Student: A methionine stands out at this site, set on a helix among greasy side chains, with arginines and aspartates nearby. The target is a DUF86 domain-containing protein: MSSEGLQGYLDRMHEAASDVSKFIEGMEKDAFLKDVIMQRAIGMSLLMVGEVATRIIEVYPEFVEEHSELQWRQIRGMRNRIAHGYFDIDLGLVWDTAKKAIPDLLDKLYLIRHWQAEGE

The starting binder is a nanobody, numbered sequentially rather than by an antibody scheme: QVQLQESGGGLVQAGGSLRLSCAASGGTDSINIMAWFRQAPGKAREFAAGIRLSDGSTDYEDSVKGRFTISRDNAKNTMYLQMNSLKPEDTAVYYCAAMGLFDLVDSFEEDDMDYWGKGTQVTVSS

Co-folded model of the target and the binder:
């Protein structure tokens, strides 16, 4: 089990986001829209991203202020929407988030995690 | 963070035209929707025109339909509002707004917008 500190949370967030990219690698949108198992795997992974982001906001608010390049509030809101009504969410938006927003998030997390590791 | 910058506002005679621009920067790959809202003197801010970045589909408030056209230059991350046949009633501060993909909603509701520009004044004189 990874450590409880900020680095541990950042690692868990990165892992959940990376899983999204791994799961949809080589997949087409039309195939995703027909694949209930994949839809649920992506939904759960996005929920996990949002859960960790929510915890970071609660425990490390100064870090969140320092790193406004991440969409903290929106990612927390994503978690809430998935938790309260996933069946009402447009699966096309889930796909677009996985294909477009998640890669951007991973790039930002890489930079943050690399800087954090160097600064100890 | 996403930043939105409006330009193109000004003073114009009734019947004239203006083109507003909204340049987006700072993580624009995660934006799903861009829209124009306007606030006339003494009134609430209200939706004017919007565009979905996923498929380019557009929507307009009834009073501007047929006169205003929203479009986007994907290469420049810039949204435009072409305003023709302007009326004094179009006098307002026009705000660029955007909503991200993480919101997982596809709406032009003011309360759903994540990012706002500072606004640009449009004044239509008779």

How do they meet?

Tutor: Mostly through the binder's CDR3 loop, whose F102 and L104 both lie against that methionine, the target's M78. All structures and binding effects here are computed, with no laboratory measurement behind them. Each mutant is built on the incumbent, the best design so far, and compared with it.

Student: Explain what F102M+L104Y+D106W, all in CDR3, does to binding.

Tutor: It sharply impairs predicted binding, leaving no reliable pose. In the incumbent, F102 nestles among the target's I75, M78 and A101, L104 meets its I82, I89 and V94, and D106 sits near its like-charged D90. Losing a ring while crowding in larger ones may spoil the fit, but the swaps cannot be judged separately.

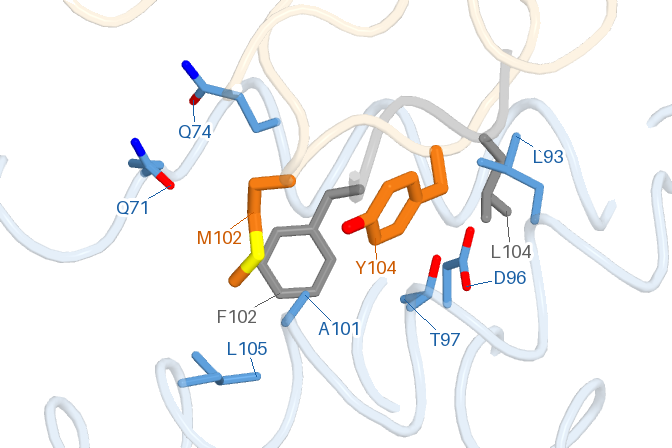
F102M and L104Y near target Q71, Q74 and T97, with old side chains gray, new ones orange and target residues blue. These views use one predicted model apiece and draw its polar contacts as dashes; the text goes by what most predictions agree on, which may be fewer bonds.

Student: Does binding survive M113L intact?

Tutor: Yes, the prediction is about the same. Neither methionine nor leucine makes lasting contact with the target from this CDR3 position, which probably explains the indifference. The incumbent keeps M113.

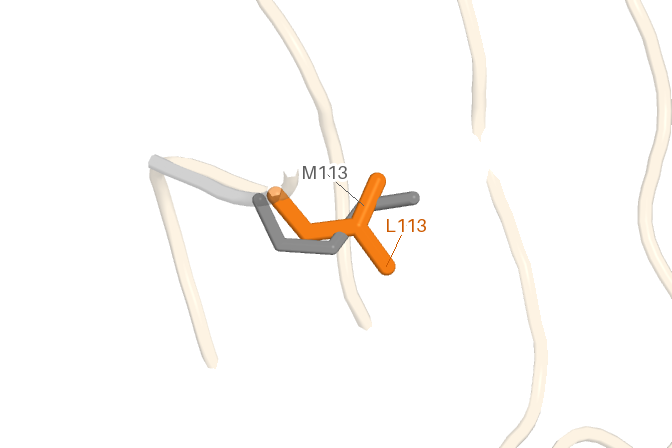
M113L, with no target residue near enough to draw.

Student: Does the S30N+F102V+V105I mutant retain less affinity than the incumbent?

Tutor: Yes, far less is predicted, and its placement is uncertain. The binder's S30, in CDR1, normally hydrogen-bonds to the target's Q71, while V105 in CDR3 leans on the target's R81. I suspect valine is too small to replace the F102 ring, though the other swaps could contribute.

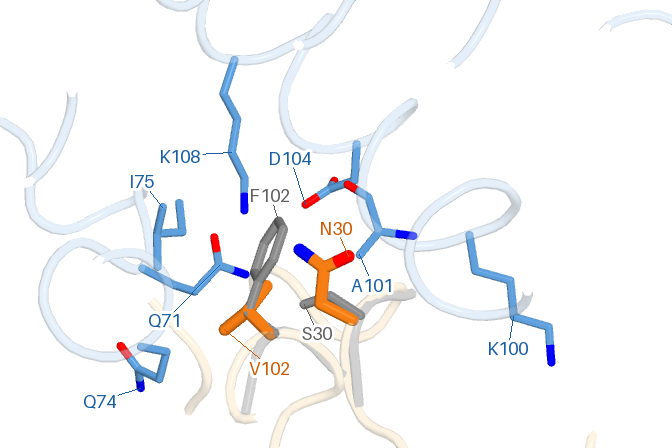
F102V and S30N, laid onto the incumbent's pose, near target Q71, Q74, I75 and A101.

Student: What does L104R do to binding?

Tutor: It greatly impairs binding in the model, with no trustworthy pose. This lone swap puts a charge where leucine rests among the target's M78, I82, I89, L93 and V94. Such a greasy patch probably cannot accommodate arginine's length or repay the cost of stripping away its water.

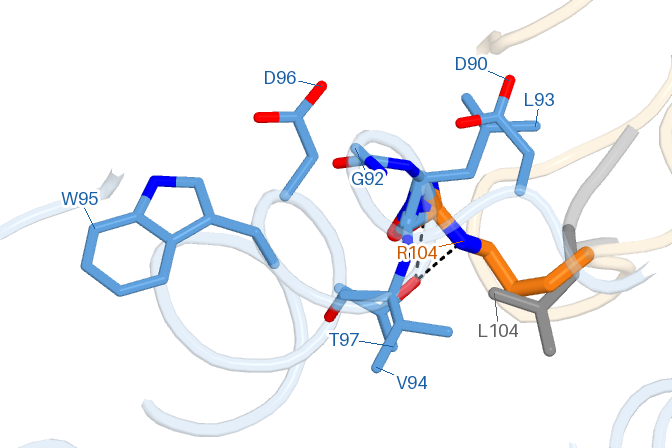
L104R beside target D90, L93, V94 and T97.

Student: Does binding survive D29N+S30D+L101M intact?

Tutor: No, it is predicted to weaken. In CDR1, N29 removes a negative charge near the target's D104, but D30 brings one back, while keeping the hydrogen bond to target Q71. In CDR3, M101 preserves leucine's contacts with the target's D96, K100 and A101. Repulsion at D30 is a plausible but unisolated cause.

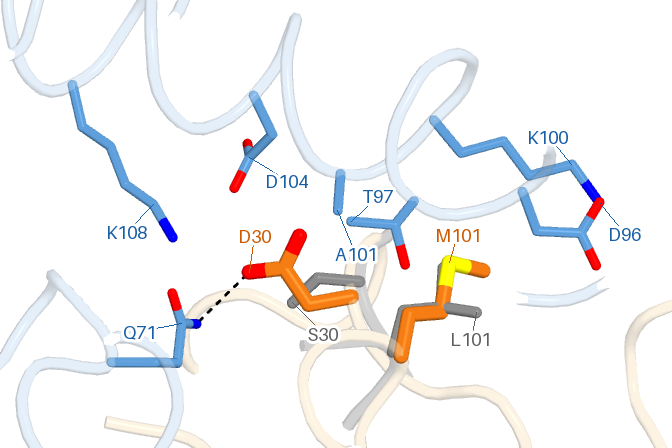
L101M and S30D near target Q71, D96, K100 and D104.

Student: Does D114G leave less affinity than the incumbent has?

Tutor: Yes, the model gives it less. The CDR3 aspartate rests against the target's Q74, which glycine hardly reaches. In this design, the lost contact or a looser backbone may be the cost.

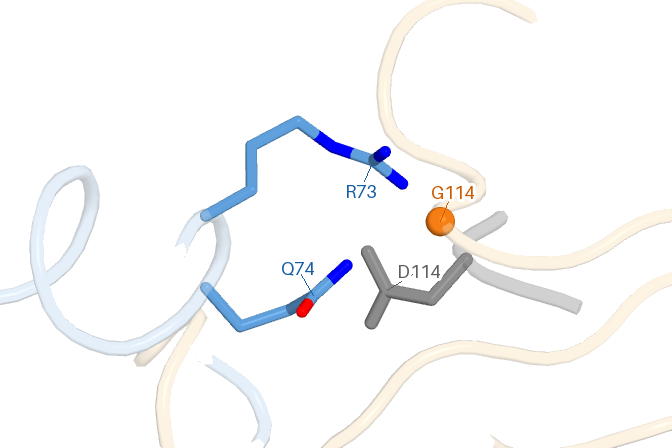
D114G beside target R73 and Q74.

Student: Explain what S30T+N32A+D103Y does to binding.

Tutor: It enhances predicted binding and becomes the incumbent. In CDR1, T30 keeps the hydrogen bond to the target's Q71 and adds contact with its D104, while position 32 still only brushes target L93. In CDR3, Y103 trades a salt bridge with the target's R81 for packing against it, keeping the backbone hydrogen bond. The binder's L104 also gains a backbone bond to target D90, though F102 and V105 lose some packing. Closer fit may outweigh the charge pair, but the credit belongs to the set.

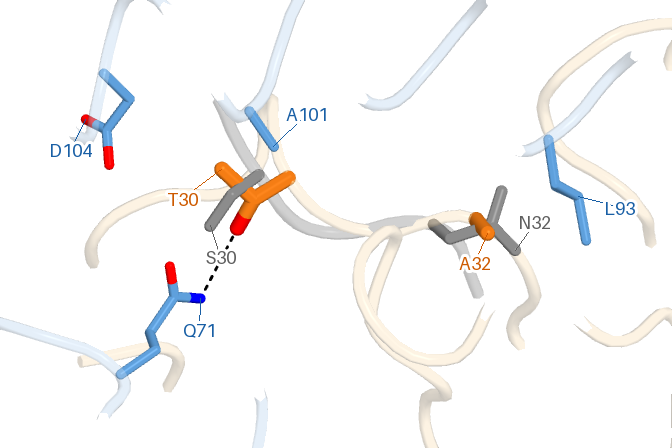
S30T and N32A near target Q71, L93, A101 and D104.

Student: Does binding survive F102L+L104N+V105E intact?

Tutor: No, it weakens drastically in the prediction, which finds no settled arrangement. Position 102 loses the ring that covers the target's I75 and M78, and position 104 turns polar beside its I82 and V94. Either could be costly, and the new charge replaces a valine that only grazes the target.

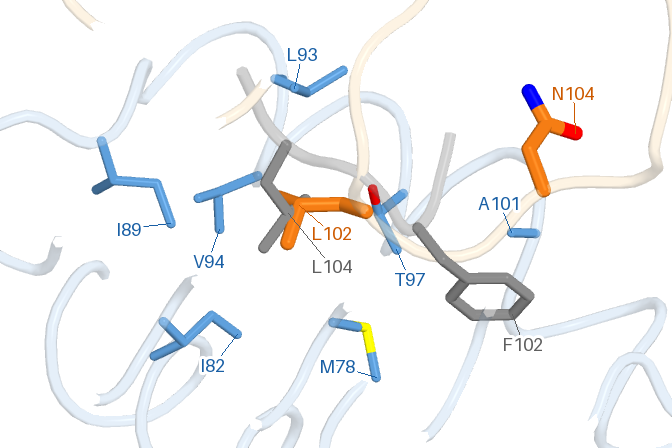
F102L and L104N near target M78, I82, I89 and V94.

Student: Does the S54T+L104F+V105R mutant retain less affinity?

Tutor: Yes, much less is expected, with no dependable pose. The binder's S54, in CDR2, only skims the target's D96. Phenylalanine may be too broad for the space L104 fills, and R105 might repel the target's R81. If the ring is responsible, greasiness alone is insufficient at 104.

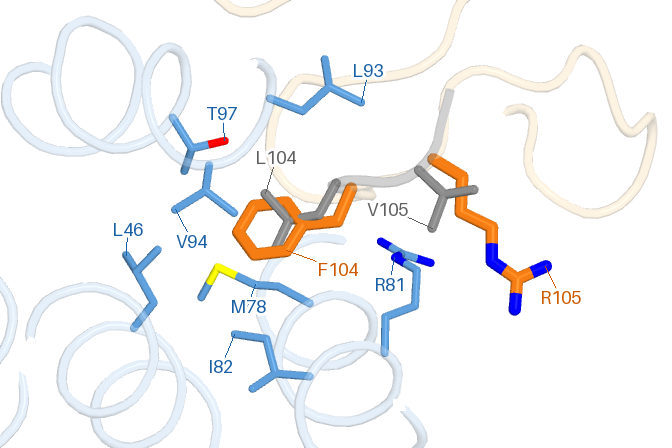
L104F and V105R near target M78, R81, I82 and L93.

Student: What does M99E do to binding?

Tutor: It enhances binding in the model, so E99 joins the incumbent. Methionine and glutamate at this CDR3 position both make only glancing contact with the target's L93, so the contacts do not explain the gain.

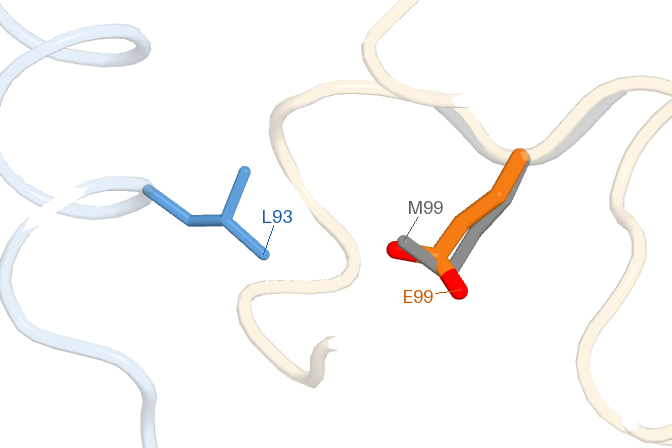
M99E beside target L93.

Student: Does binding survive L101N+D106N+D114E intact?

Tutor: No, predicted binding falls steeply and the pose becomes unreliable. The binder's L101 lies along the target's D96, T97, K100 and A101, and a small polar asparagine may cover them poorly. N106 removes a charge near target D90, and position 114 is now only lightly engaged, but neither swap is tested alone.

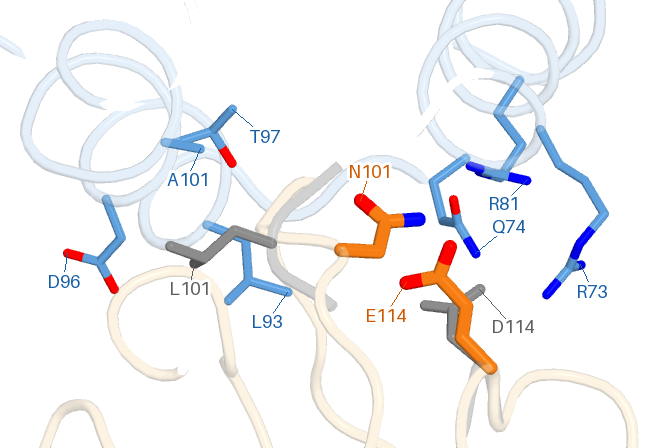
L101N and D114E, laid onto the incumbent's pose, near target R73, Q74, D96 and T97.

Student: Does Y103W hold less affinity than the incumbent?

Tutor: Yes, far less by prediction, and the model cannot place it with confidence. Tyrosine lies against the target's R81 and bonds to it through the backbone. Since both aspartate and tyrosine allow a pose here, tryptophan's double ring may simply be too bulky.

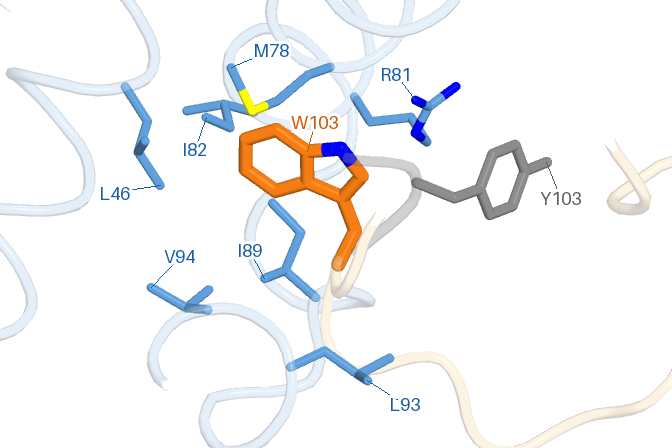
Y103W, laid onto the incumbent's pose, near target M78, R81 and I82.

Student: Explain what A32I+S54I+Y103F does to binding.

Tutor: It severely impairs modelled binding, again without a credible pose. The binder's A32 and S54 sit at the fringe, by the target's L93 and D96, where isoleucines might crowd the loops. F103 keeps the ring but drops the hydroxyl. This mutant cannot tell us whether that hydroxyl matters.

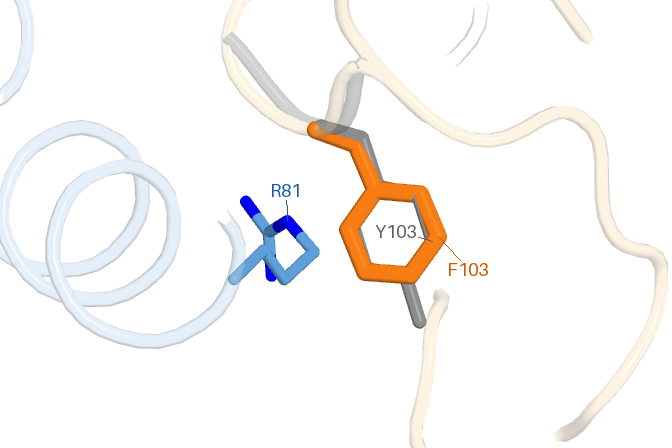
Y103F beside target R81.

Student: Does binding survive D29S+G100M+D114G intact?

Tutor: Yes, and it is predicted to improve, making this the incumbent. In CDR3, M100 reaches the target's Q71 and Q74, where glycine had no lasting contact. S29 and G114 stay marginal. The binder's E99 now forms a salt bridge with target R73 and a hydrogen bond to Q74, and F102 adds contact with target I102. Binder residues 102 to 104 give up some contacts with the target's R81 and D90.

Student: But D114G alone is predicted to hurt.

Tutor: In the starting design, yes. By this stage the aspartate has only a faint contact to lose, and M100 may compensate at the target's Q74. That is inference, since the swaps arrive together.

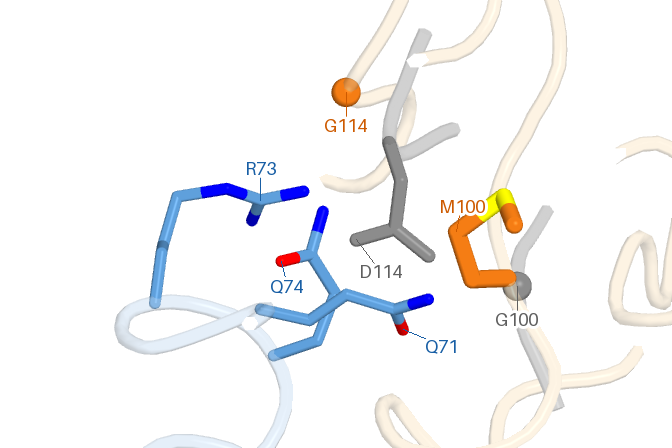
G100M and D114G near target Q71, R73 and Q74.

Student: Does the A32R+M100I+Y115S mutant retain less affinity?

Tutor: Yes, much less is predicted, and the pose shifts. I100 loses methionine's hold on the target's Q71 and Q74, S115 in CDR3 loses tyrosine's hydrogen bond to that same Q74, and R32 merely grazes target D96. The binder's E99 also parts from target R73. The shorter side chains probably cannot span the gap.

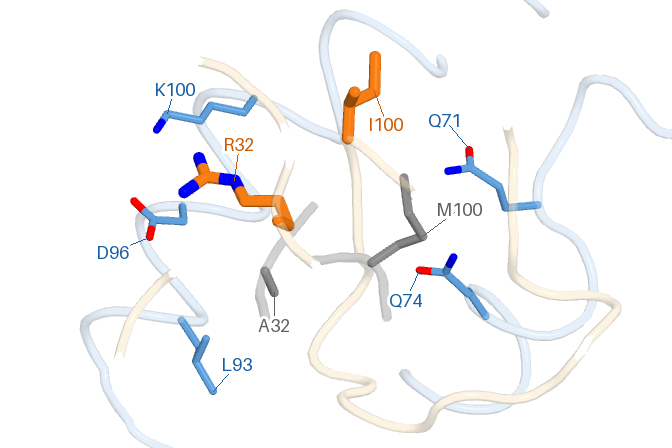
A32R and M100I near target Q71, Q74, L93 and D96.

Student: What does L101T+F102I+V105Q do to binding?

Tutor: It strongly impairs computed binding and displaces the loop. The binder's I102 leaves the M78 patch for the target's D96 and T97, where L101 used to lie. T101 moves toward target Q71, and Q105 only brushes target R81. The binder's Y103 moves onto target I75, as though the loop slips by one residue, and E99 loses its salt bridge.

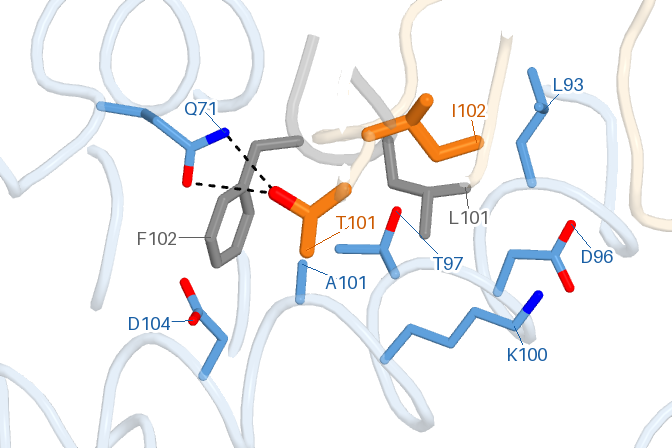
F102I and L101T near target Q71, D96, T97 and A101.

Student: Does binding survive L101R+F102Y+G114V intact?

Tutor: No, it weakens greatly in the prediction, with a shifted pose. R101 gains salt bridges to the target's D90 and D96, but Y102 leaves its I75 and M78 for K100 and A101, and V114 scarcely reaches its Q74. The arginine may drag the loop aside, or the hydroxyl may not suit the greasy patch. The new charge pairs do not appear to make up the loss.

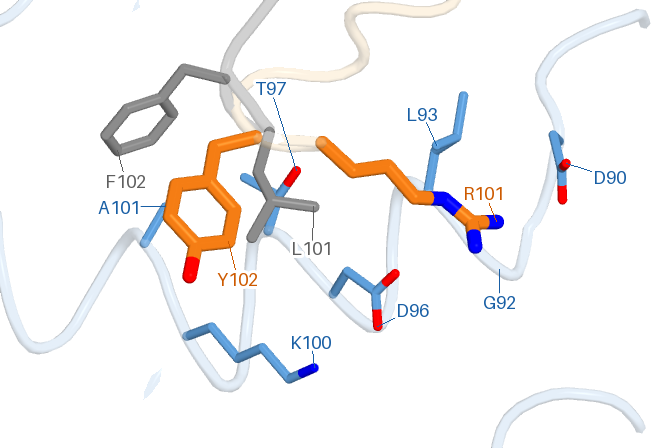
F102Y and L101R near target D90, D96, K100 and A101.

Student: Which design comes out best overall?

Tutor: The one carrying D29S+S30T+N32A+M99E+G100M+D103Y+D114G. It is predicted to bind far better than the start, with a confidently modelled interface: QVQLQESGGGLVQAGGSLRLSCAASGGTSTIAIMAWFRQAPGKAREFAAGIRLSDGSTDYEDSVKGRFTISRDNAKNTMYLQMNSLKPEDTAVYYCAAEMLFYLVDSFEEDDMGYWGKGTQVTVSS

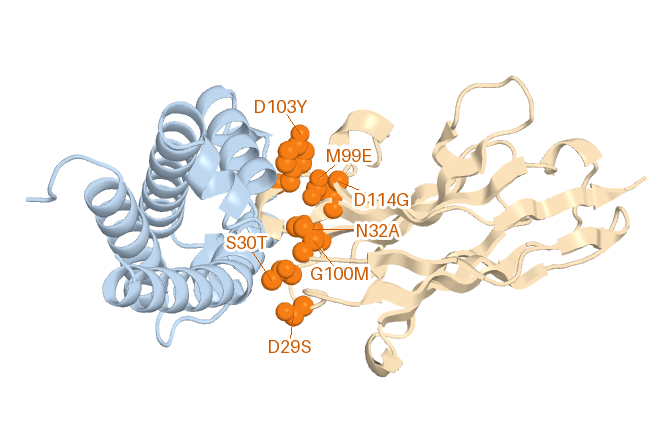
The final complex, with the target pale blue, the binder pale orange and side chains that differ from the start as orange spheres.

Student: So what does this target want from a binder?

Tutor: The predictions favor a hydrophobic CDR3 core: F102 against the target's I75, M78, I102 and L105, L104 against its M78, I82, I89 and L93, and L101 along its D96, K100 and A101. Every mutant altering these positions fares worse, although only L104R isolates one.

Around that core, they favor long side chains facing the target's Q71, R73 and Q74: glutamate at 99 for a salt bridge, methionine at 100 for packing, and tyrosine at 115 for a hydrogen bond. Tyrosine suits 103, finishing against the target's R73, Q74 and G77, while V105 leans on its R81 and the small, uncharged T30 meets its A101 and D104.

They argue against arginine at 104 and tryptophan at 103. More tentatively, avoid rings or polar groups at 104, replacing F102, placing an acid at 30, or gaining salt bridges at the expense of the hydrophobic fit.